Redesigning a nanobody against a Nocardioidaceae carrier domain protein

The target is a carrier domain-containing protein from Nocardioidaceae.

Target sequence: MDPRRVRQVAELVELVTGTPAGDVRPEHRFVDDLRVDSLSMIEVLEGFERRLGVRVPDAVTRELVHVGDLVDFLAHQERRTPGA

Starting nanobody, numbered sequentially along the chain: QVQLVETGGGLVQAGGSLRLSCAASGSTFSDIAEGWFRQAPGKEREFVATISQSGGSTYYADSVKGRFTISRDNGKNMVYLQMHSLKPEDTAIYYCAAIVVDEGEGGSFEFYWGQGTQVTVSS

This is the structural model for those sequences.
């Protein structure tokens, strides 16, 4: 897992939740570990699109349990659409 | 589990106003955020505004901030989007959405969508 992508996602989580980015790990669960609620998750996803230029489809959102799931989605999109 | 029905769309002149309504039914409103998304022809669906279960927190896309206001009436299971200073760029199908935490182990997020209501802003 690319540390750069982990840091990018962790910084978004920090902006929304206040959890320091250095404490956010790929194995952390958004709900149970980071206490992200429904509104906060929308802020994360909107921030993800705004800062990284990659839209997360709602079907993919249903599969996002861990921080690493969002990191993996970013990696997949960068291999398919490098300019996004 | 959640069913959403939008009303209030229509044709309006640039600079005009509309109020969209979303009636929600189904399961009880616990950790539910509700919001509005829109999709213009040839574009992907984009975020507009969201409101927390209590109504105490809101979040807006930059493109609508200051012009649109989201609100809710939990006694009626209604969410509203008041739109002012409408621009041709606001032309889209507007979808009401509910975002819930699926309370299984670890938790995940699930979206529920309405059928959409057309807003057309003429110049």
């Amino acid at each position: 897992m690319d540390p750069r992508r982990v840091r990018q996602v962790a910084e978004l989580v920090e902006l929304v939740t206040g959890t320091p980015a250095g404490d956010v790990r790929p194995e952390h669960r958004f709900v149970d570990d980071l206490r992200v609620d429904s509104l906060s998750m929308i802020e994360v996803l909107e921030g993800f699109e705004r800062r990284l230029g990659v839209r997360v489809p709602d079907a993919v959102t249903r599969e996002l349990v861990h921080v690493g799931d969002l990191v993996d989605f970013l990696a997949h999109q960068e291999r398919r659409t490098p300019g996004a | 589990q959640v069913q959403l029905v939008e009303t209030g769309g229509g044709l309006v002149q640039a600079g005009g106003s509309l109020r969209l309504s979303c009636a929600a039914s189904g399961s009880t409103f616990s950790d539910i955020a509700e919001g509005w998304f829109r999709q213009a022809p040839g574009k992907e669906r984009e975020f507009v505004a969201t409101i927390s279960q209590s109504g105490g927190s809101t979040y807006y896309a930059d493109s609508v901030k200051g012009r649109f206001t989201i609100s809710r009436d939990n006694g009626k299971n209604m969410v509203y989007l008041q739109m002012h200073s409408l621009k041709p760029e606001d032309t889209a199908i507007y979808y009401c959405a509910a975002i819930v935490v699926d309370e299984g182990e670890g938790g995940s997020f699930e979206f529920y969508w309405g059928q959409g209501t057309q807003v057309t802003v003429s110049s």

All structures and binding effects here are computed rather than measured, and would need experiments to confirm them.

Problem: Does S57A, in the nanobody's CDR2, strengthen predicted binding to the target?

Solution: No, predicted binding stays about the same. Ser57 only grazes the target's Leu39, as does alanine, so the hydroxyl seems to contribute little. A salt bridge appears between the binder's Glu110 and the target's Arg62, without evident benefit. The starting sequence remains the working design.

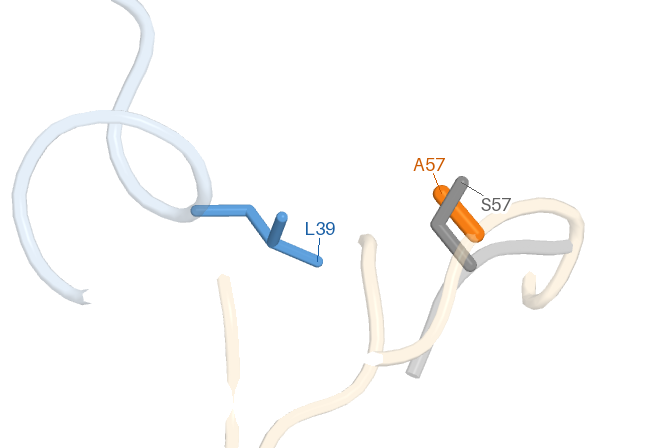
S57A beside the target's Leu39, with the old side chain in gray, the new one in orange and target residues in blue. Here and below, any dashes link polar atoms that lie close in one sampled model; the description keeps to bonds found in a majority of the models.

Problem: Does E105R, in CDR3, leave modelled binding better or worse than in the working design?

Solution: Neither; it looks about equal. Glutamate and arginine both lack a lasting contact with the target, which probably explains why reversing the charge matters so little. Glu105 stays.

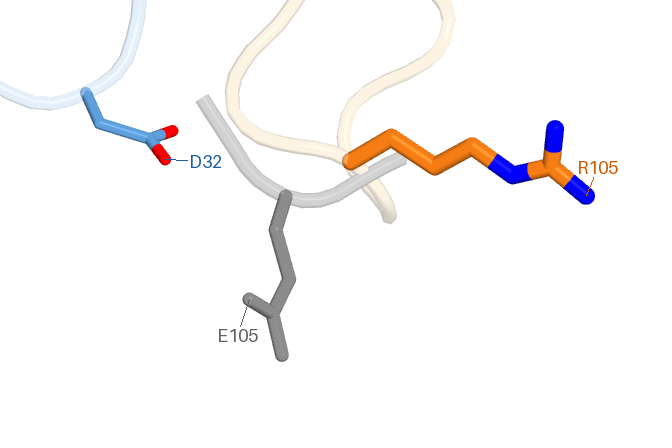
E105R, shown with the target's Asp32.

Problem: Is the F111N variant, altered in CDR3, expected to be a poorer binder than the working design?

Solution: Yes, a poorer one. Phe111 rests against the target's Ile42 and Thr61, whereas asparagine leaves both and hydrogen-bonds to Asp58. Among other shifts, the binder's Glu44 loses its salt bridge to the target's Arg55. The new polar contact apparently cannot make up for the lost hydrophobic packing, and Phe111 is kept.

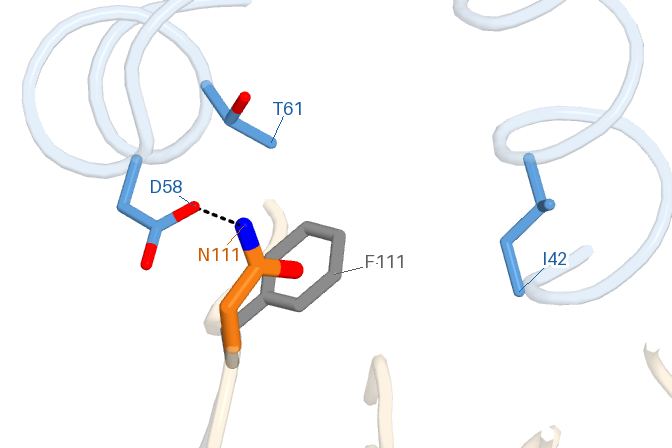
F111N with the target's Ile42, Asp58 and Thr61.

Problem: Is Y59R, in CDR2, a gain, a loss or neutral for predicted binding?

Solution: A loss. Tyr59 lies against the target's Glu43 and Glu46, which might seem to invite a positive charge. But arginine forms no salt bridge, loses Glu46 and comes close to the target's Arg50, which likely repels it. The binder's Phe111 also slips off the target's Ile42. Tyr59 stays.

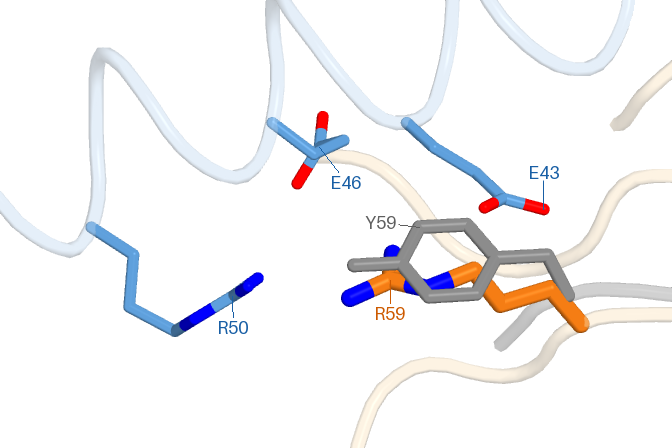
Y59R with the target's Glu43, Glu46 and Arg50.

Problem: Does S52T, in CDR2, strengthen modelled binding?

Solution: No, modelled binding gets weaker, and the serine is retained. Ser52 just brushes the target's Leu39, while threonine packs against it. That closer contact does not explain the loss, though a branch so near the backbone may fit awkwardly.

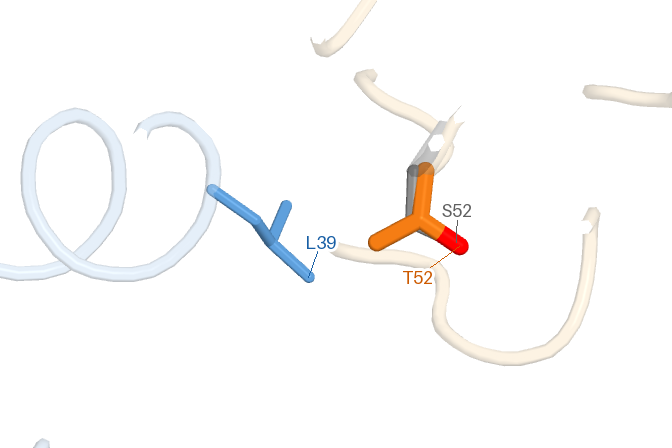
S52T beside the target's Leu39.

Problem: Is predicted binding better or worse with G106E, in CDR3?

Solution: Neither; it comes out about level. Gly106 skims the target's Arg29, Asp32 and Val65. Glutamate settles against Val65 but finds no salt bridge, so this looks like a tolerant edge of the interface. The replacement is not adopted.

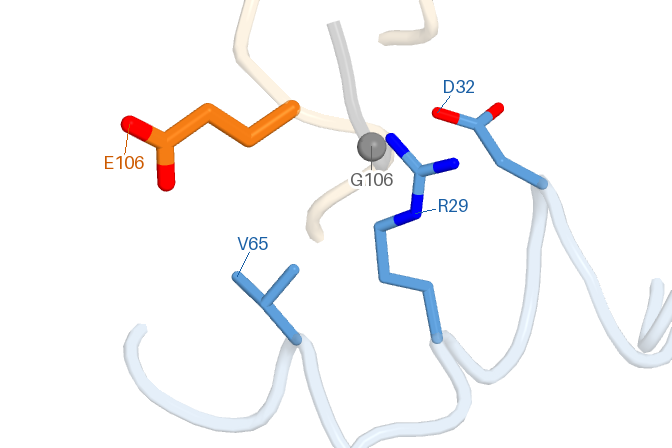
G106E with the target's Arg29, Asp32 and Val65.

Problem: Is the S52F variant predicted to be a poorer binder than the working design?

Solution: Yes, a much poorer one. Serine sits lightly beside the target's Leu39, but with phenylalanine the nanobody has no reliable modelled placement, so its contacts cannot be read. The ring is plausibly too big for this spot in CDR2. Ser52 stays.

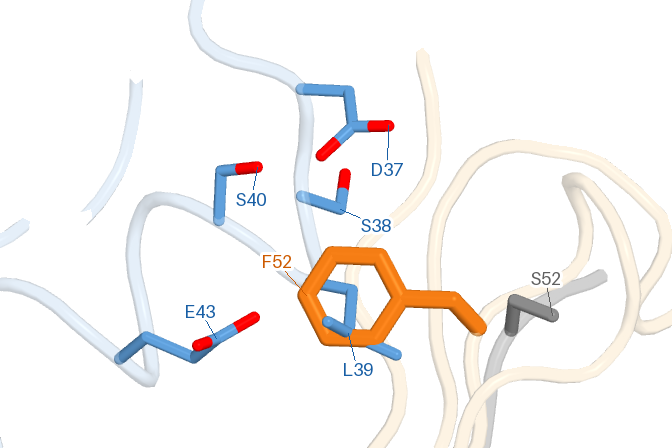
The S52F variant laid onto the earlier design's pose, with the target's Asp37, Ser38, Leu39, Ser40 and Glu43.

Problem: Does F109Y, in CDR3, count as a gain, a loss or neutral for computed binding?

Solution: Neutral. Phe109 nestles among the target's Val31, Val36, Ser38 and Met41. Tyrosine keeps Val31 and Met41, adds Phe30, and hydrogen-bonds to the backbone of Val36. Either ring seems to suit this largely hydrophobic patch, and the working design keeps phenylalanine.

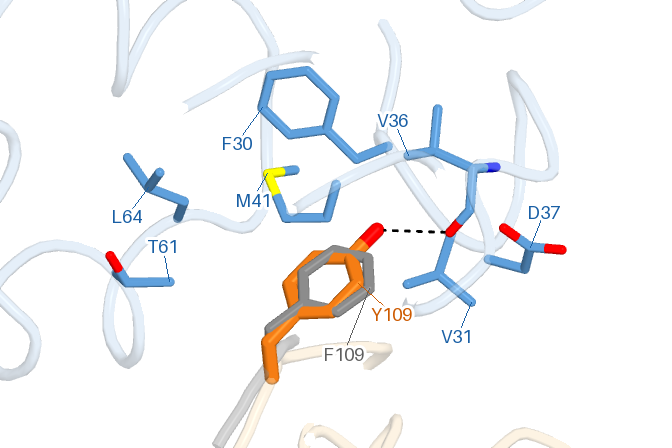
F109Y with target residues including Phe30, Val31, Val36 and Met41.

Problem: Does T50W, in CDR2, strengthen predicted binding?

Solution: No, predicted binding gets far weaker. Thr50 fits against the target's Leu39 and Ile42, while the tryptophan variant yields no trustworthy arrangement of the complex. Hydrophobic neighbours can favor a large ring, but here there is probably no room for one. Thr50 stays.

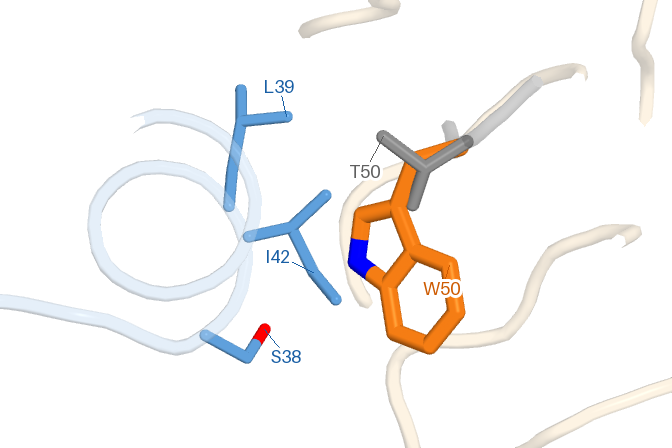
T50W with the target's Ser38, Leu39 and Ile42.

Problem: Does S57R, in CDR2, leave expected binding better or worse?

Solution: Better. Where serine hardly meets the target's Leu39, arginine packs along it, forms salt bridges with Asp37 and Glu43, and hydrogen-bonds to Ser40. Since alanine made no difference, the benefit likely comes from a long, positive side chain reaching acidic residues that short ones miss. The Glu110 salt bridge to the target's Arg62 also returns. S57R joins the working design.

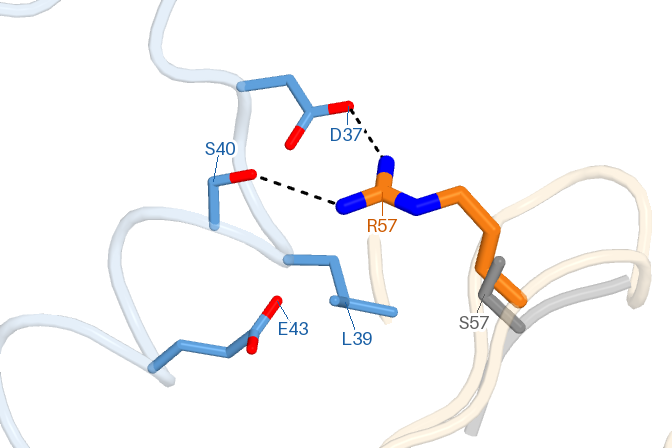
S57R with the target's Asp37, Leu39, Ser40 and Glu43.

Problem: With Arg57 in place, is the E105R variant modelled as a poorer binder than the working design?

Solution: No, an equivalent one. Glu105 still has no stable partner. This time arginine forms a salt bridge with the target's Glu63 but also lies against the positive Arg62, so attraction and repulsion may cancel. This step changes nothing in the working design.

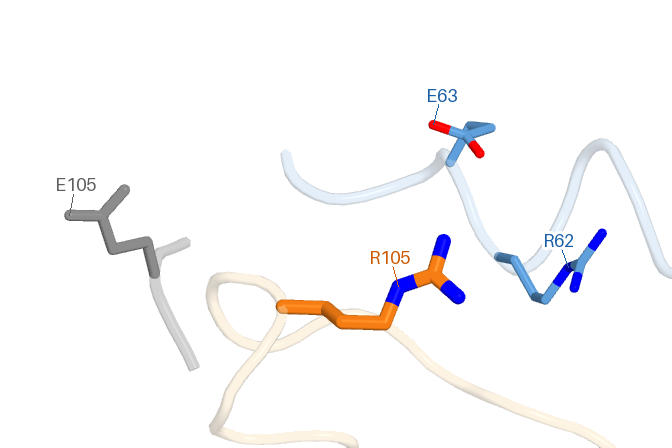
E105R near the target's Arg62 and Glu63, with the old binder laid onto the new pose.

Problem: For predicted binding, is F109L in CDR3 a gain, a loss or neutral?

Solution: A large loss. Leucine holds on to the target's Met41 but gives up Val31, Val36 and Ser38, and the binder's Ile99 stops packing against the target's Ser38. Being hydrophobic is apparently not enough to replace a broad, flat ring. Phe109 stays.

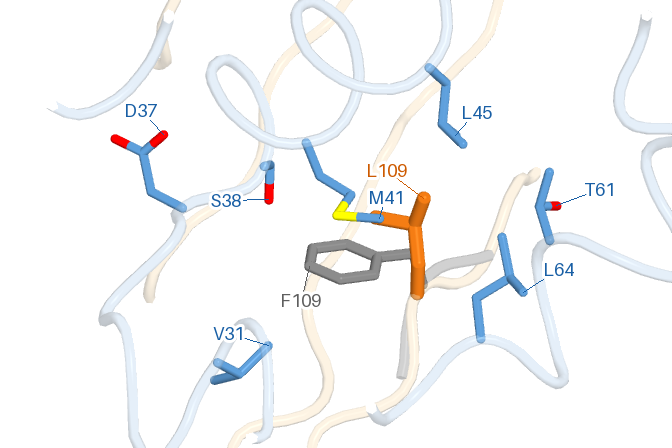
F109L with target residues including Val31, Ser38 and Met41.

Problem: Does D102L, in CDR3, strengthen computed binding?

Solution: Yes, it strengthens computed binding. Neither aspartate nor leucine makes a persistent contact with the target, so the contacts offer no explanation. Removing a negative charge near an acidic target, or altering the loop's preferred shape, might help, but both are guesses. The working design now carries S57R+D102L.

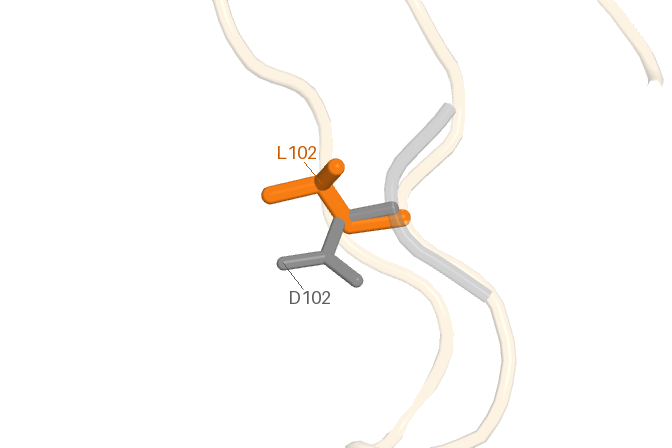
D102L, with no target residue close enough to be drawn.

Problem: Does F109T, in CDR3, make modelled binding better or worse?

Solution: Worse. Like leucine, threonine retains only the target's Met41. The binder's Val101 takes over packing against the target's Ser38 from Ile99. This again suggests a need for an aromatic ring, though the contacts do not clearly show why leucine's loss is larger. Phe109 is kept.

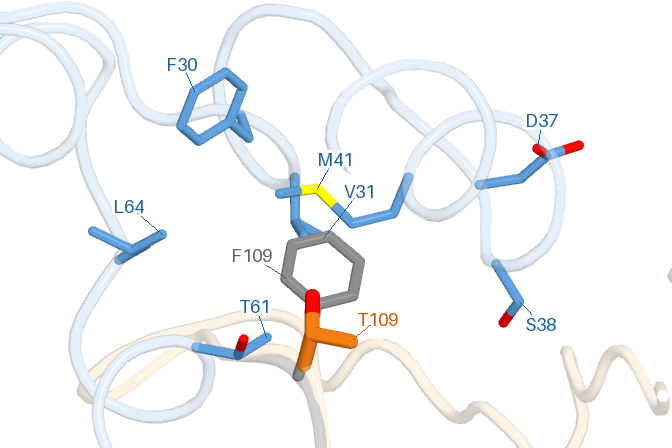
F109T with target residues including Phe30, Val31, Ser38 and Met41.

Problem: Is the I99L variant, altered in CDR3, expected to bind more poorly than the working design?

Solution: No, it is expected to bind better. Leucine preserves isoleucine's backbone hydrogen bond to the target's Ser38 and its packing on Ser38 and Ile42, and also reaches Met41. Elsewhere, the binder's Phe111 packs on the target's Ile42, and the binder's Tyr59 gains a hydrogen bond to the target's Glu46. Moving the branch one carbon outward seems to fit this helical surface more snugly. The working design becomes S57R+D102L+I99L.

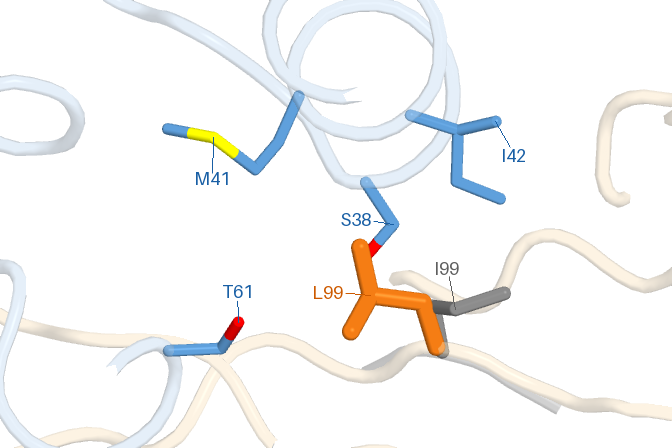
I99L with the target's Ser38, Met41, Ile42 and Thr61.

Problem: Is S52D, in CDR2, a predicted gain, loss or neutral change?

Solution: Neutral. Aspartate turns serine's faint touch on the target's Leu39 into packing. It is small and lacks threonine's branch next to the backbone, which may be why it is tolerated, although the working design has also changed since that step. Ser52 stays.

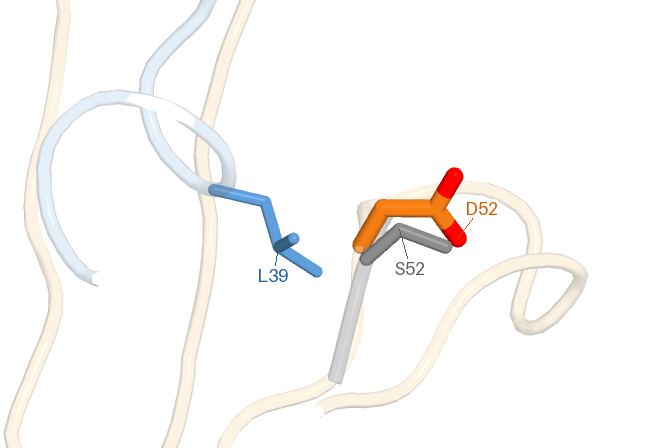
S52D beside the target's Leu39.

Problem: Does D31H, in CDR1, strengthen predicted binding?

Solution: No, predicted binding weakens. Asp31 sits against the target's like-charged Asp37, yet hydrogen-bonds to both the side chain and backbone of Ser38. Histidine removes the charge conflict but is left with only a backbone hydrogen bond to Ser38, and the binder's Val101 loses its own bond to that serine. This network seems to outweigh the repulsion, and Asp31 is retained.

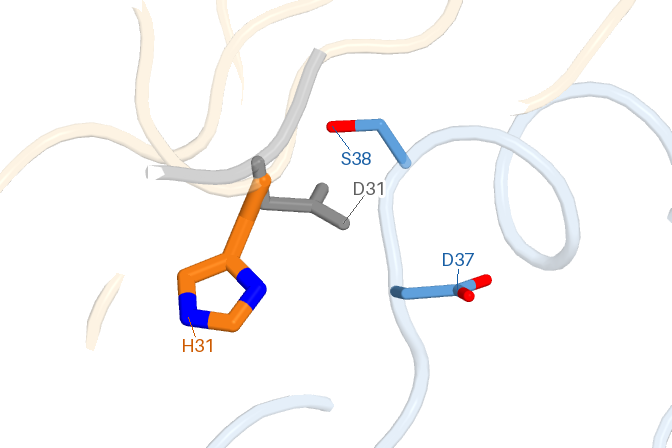
D31H with the target's Asp37 and Ser38.

Problem: Does L99H, in CDR3, leave computed binding better or worse?

Solution: Worse. Histidine keeps leucine's contacts with the target's Ser38, Met41 and Ile42 and even adds a hydrogen bond to the Ser38 backbone, but the binder's Phe111 loses touch with the target's Leu45. A polar ring is probably costly to bury in this greasy spot. Leu99 stays.

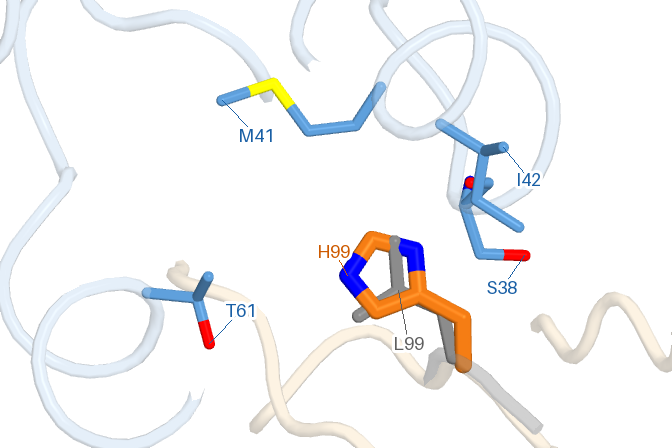
L99H with the target's Ser38, Met41, Ile42 and Thr61.

The best design overall is S57R+D102L+I99L. It is predicted to bind far better than the starting nanobody, with a confidently modelled interface.

Final sequence: QVQLVETGGGLVQAGGSLRLSCAASGSTFSDIAEGWFRQAPGKEREFVATISQSGGRTYYADSVKGRFTISRDNGKNMVYLQMHSLKPEDTAIYYCAALVVLEGEGGSFEFYWGQGTQVTVSS

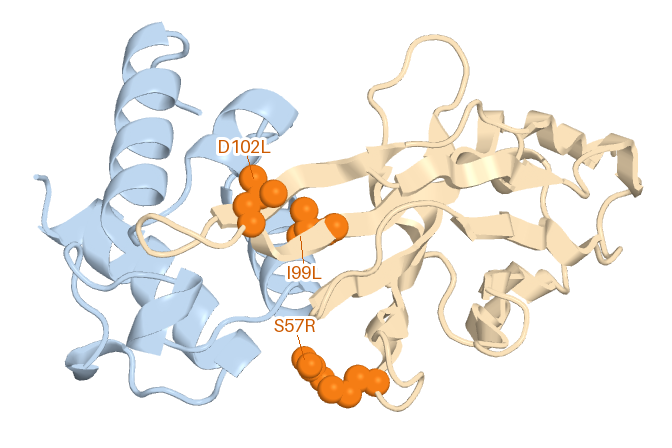
The final complex, with the target in pale blue, the binder in pale orange and the side chains that differ from the start as orange spheres.

The predictions favor a binder that covers the target's hydrophobic surface around Val31, Met41, Ile42 and Leu45. That means an aromatic ring at binder position 109, phenylalanine at 111, and leucine in preference to isoleucine or histidine at 99. The target's Ser38 anchors hydrogen bonds from the binder's Asp31 and the backbones of Leu99 and Val101.

Around this core, the models favor arginine at 57 to reach the target's Asp37 and Glu43, and tyrosine at 59 against its Glu43 and Glu46. The binder's Glu44, Arg45 and Glu110 pair with the target's Arg55, Asp58 and Arg62 respectively, though none was varied. Leucine is preferred to aspartate at 102 for reasons that remain unclear, while 105 and 106 tolerate the replacements tried.

The predictions argue against bulky rings at binder positions 50 and 52, threonine at 52, non-aromatic residues at 109, polar replacements at 99 and 111, histidine at 31, and a positive charge at 59 beside the target's Arg50.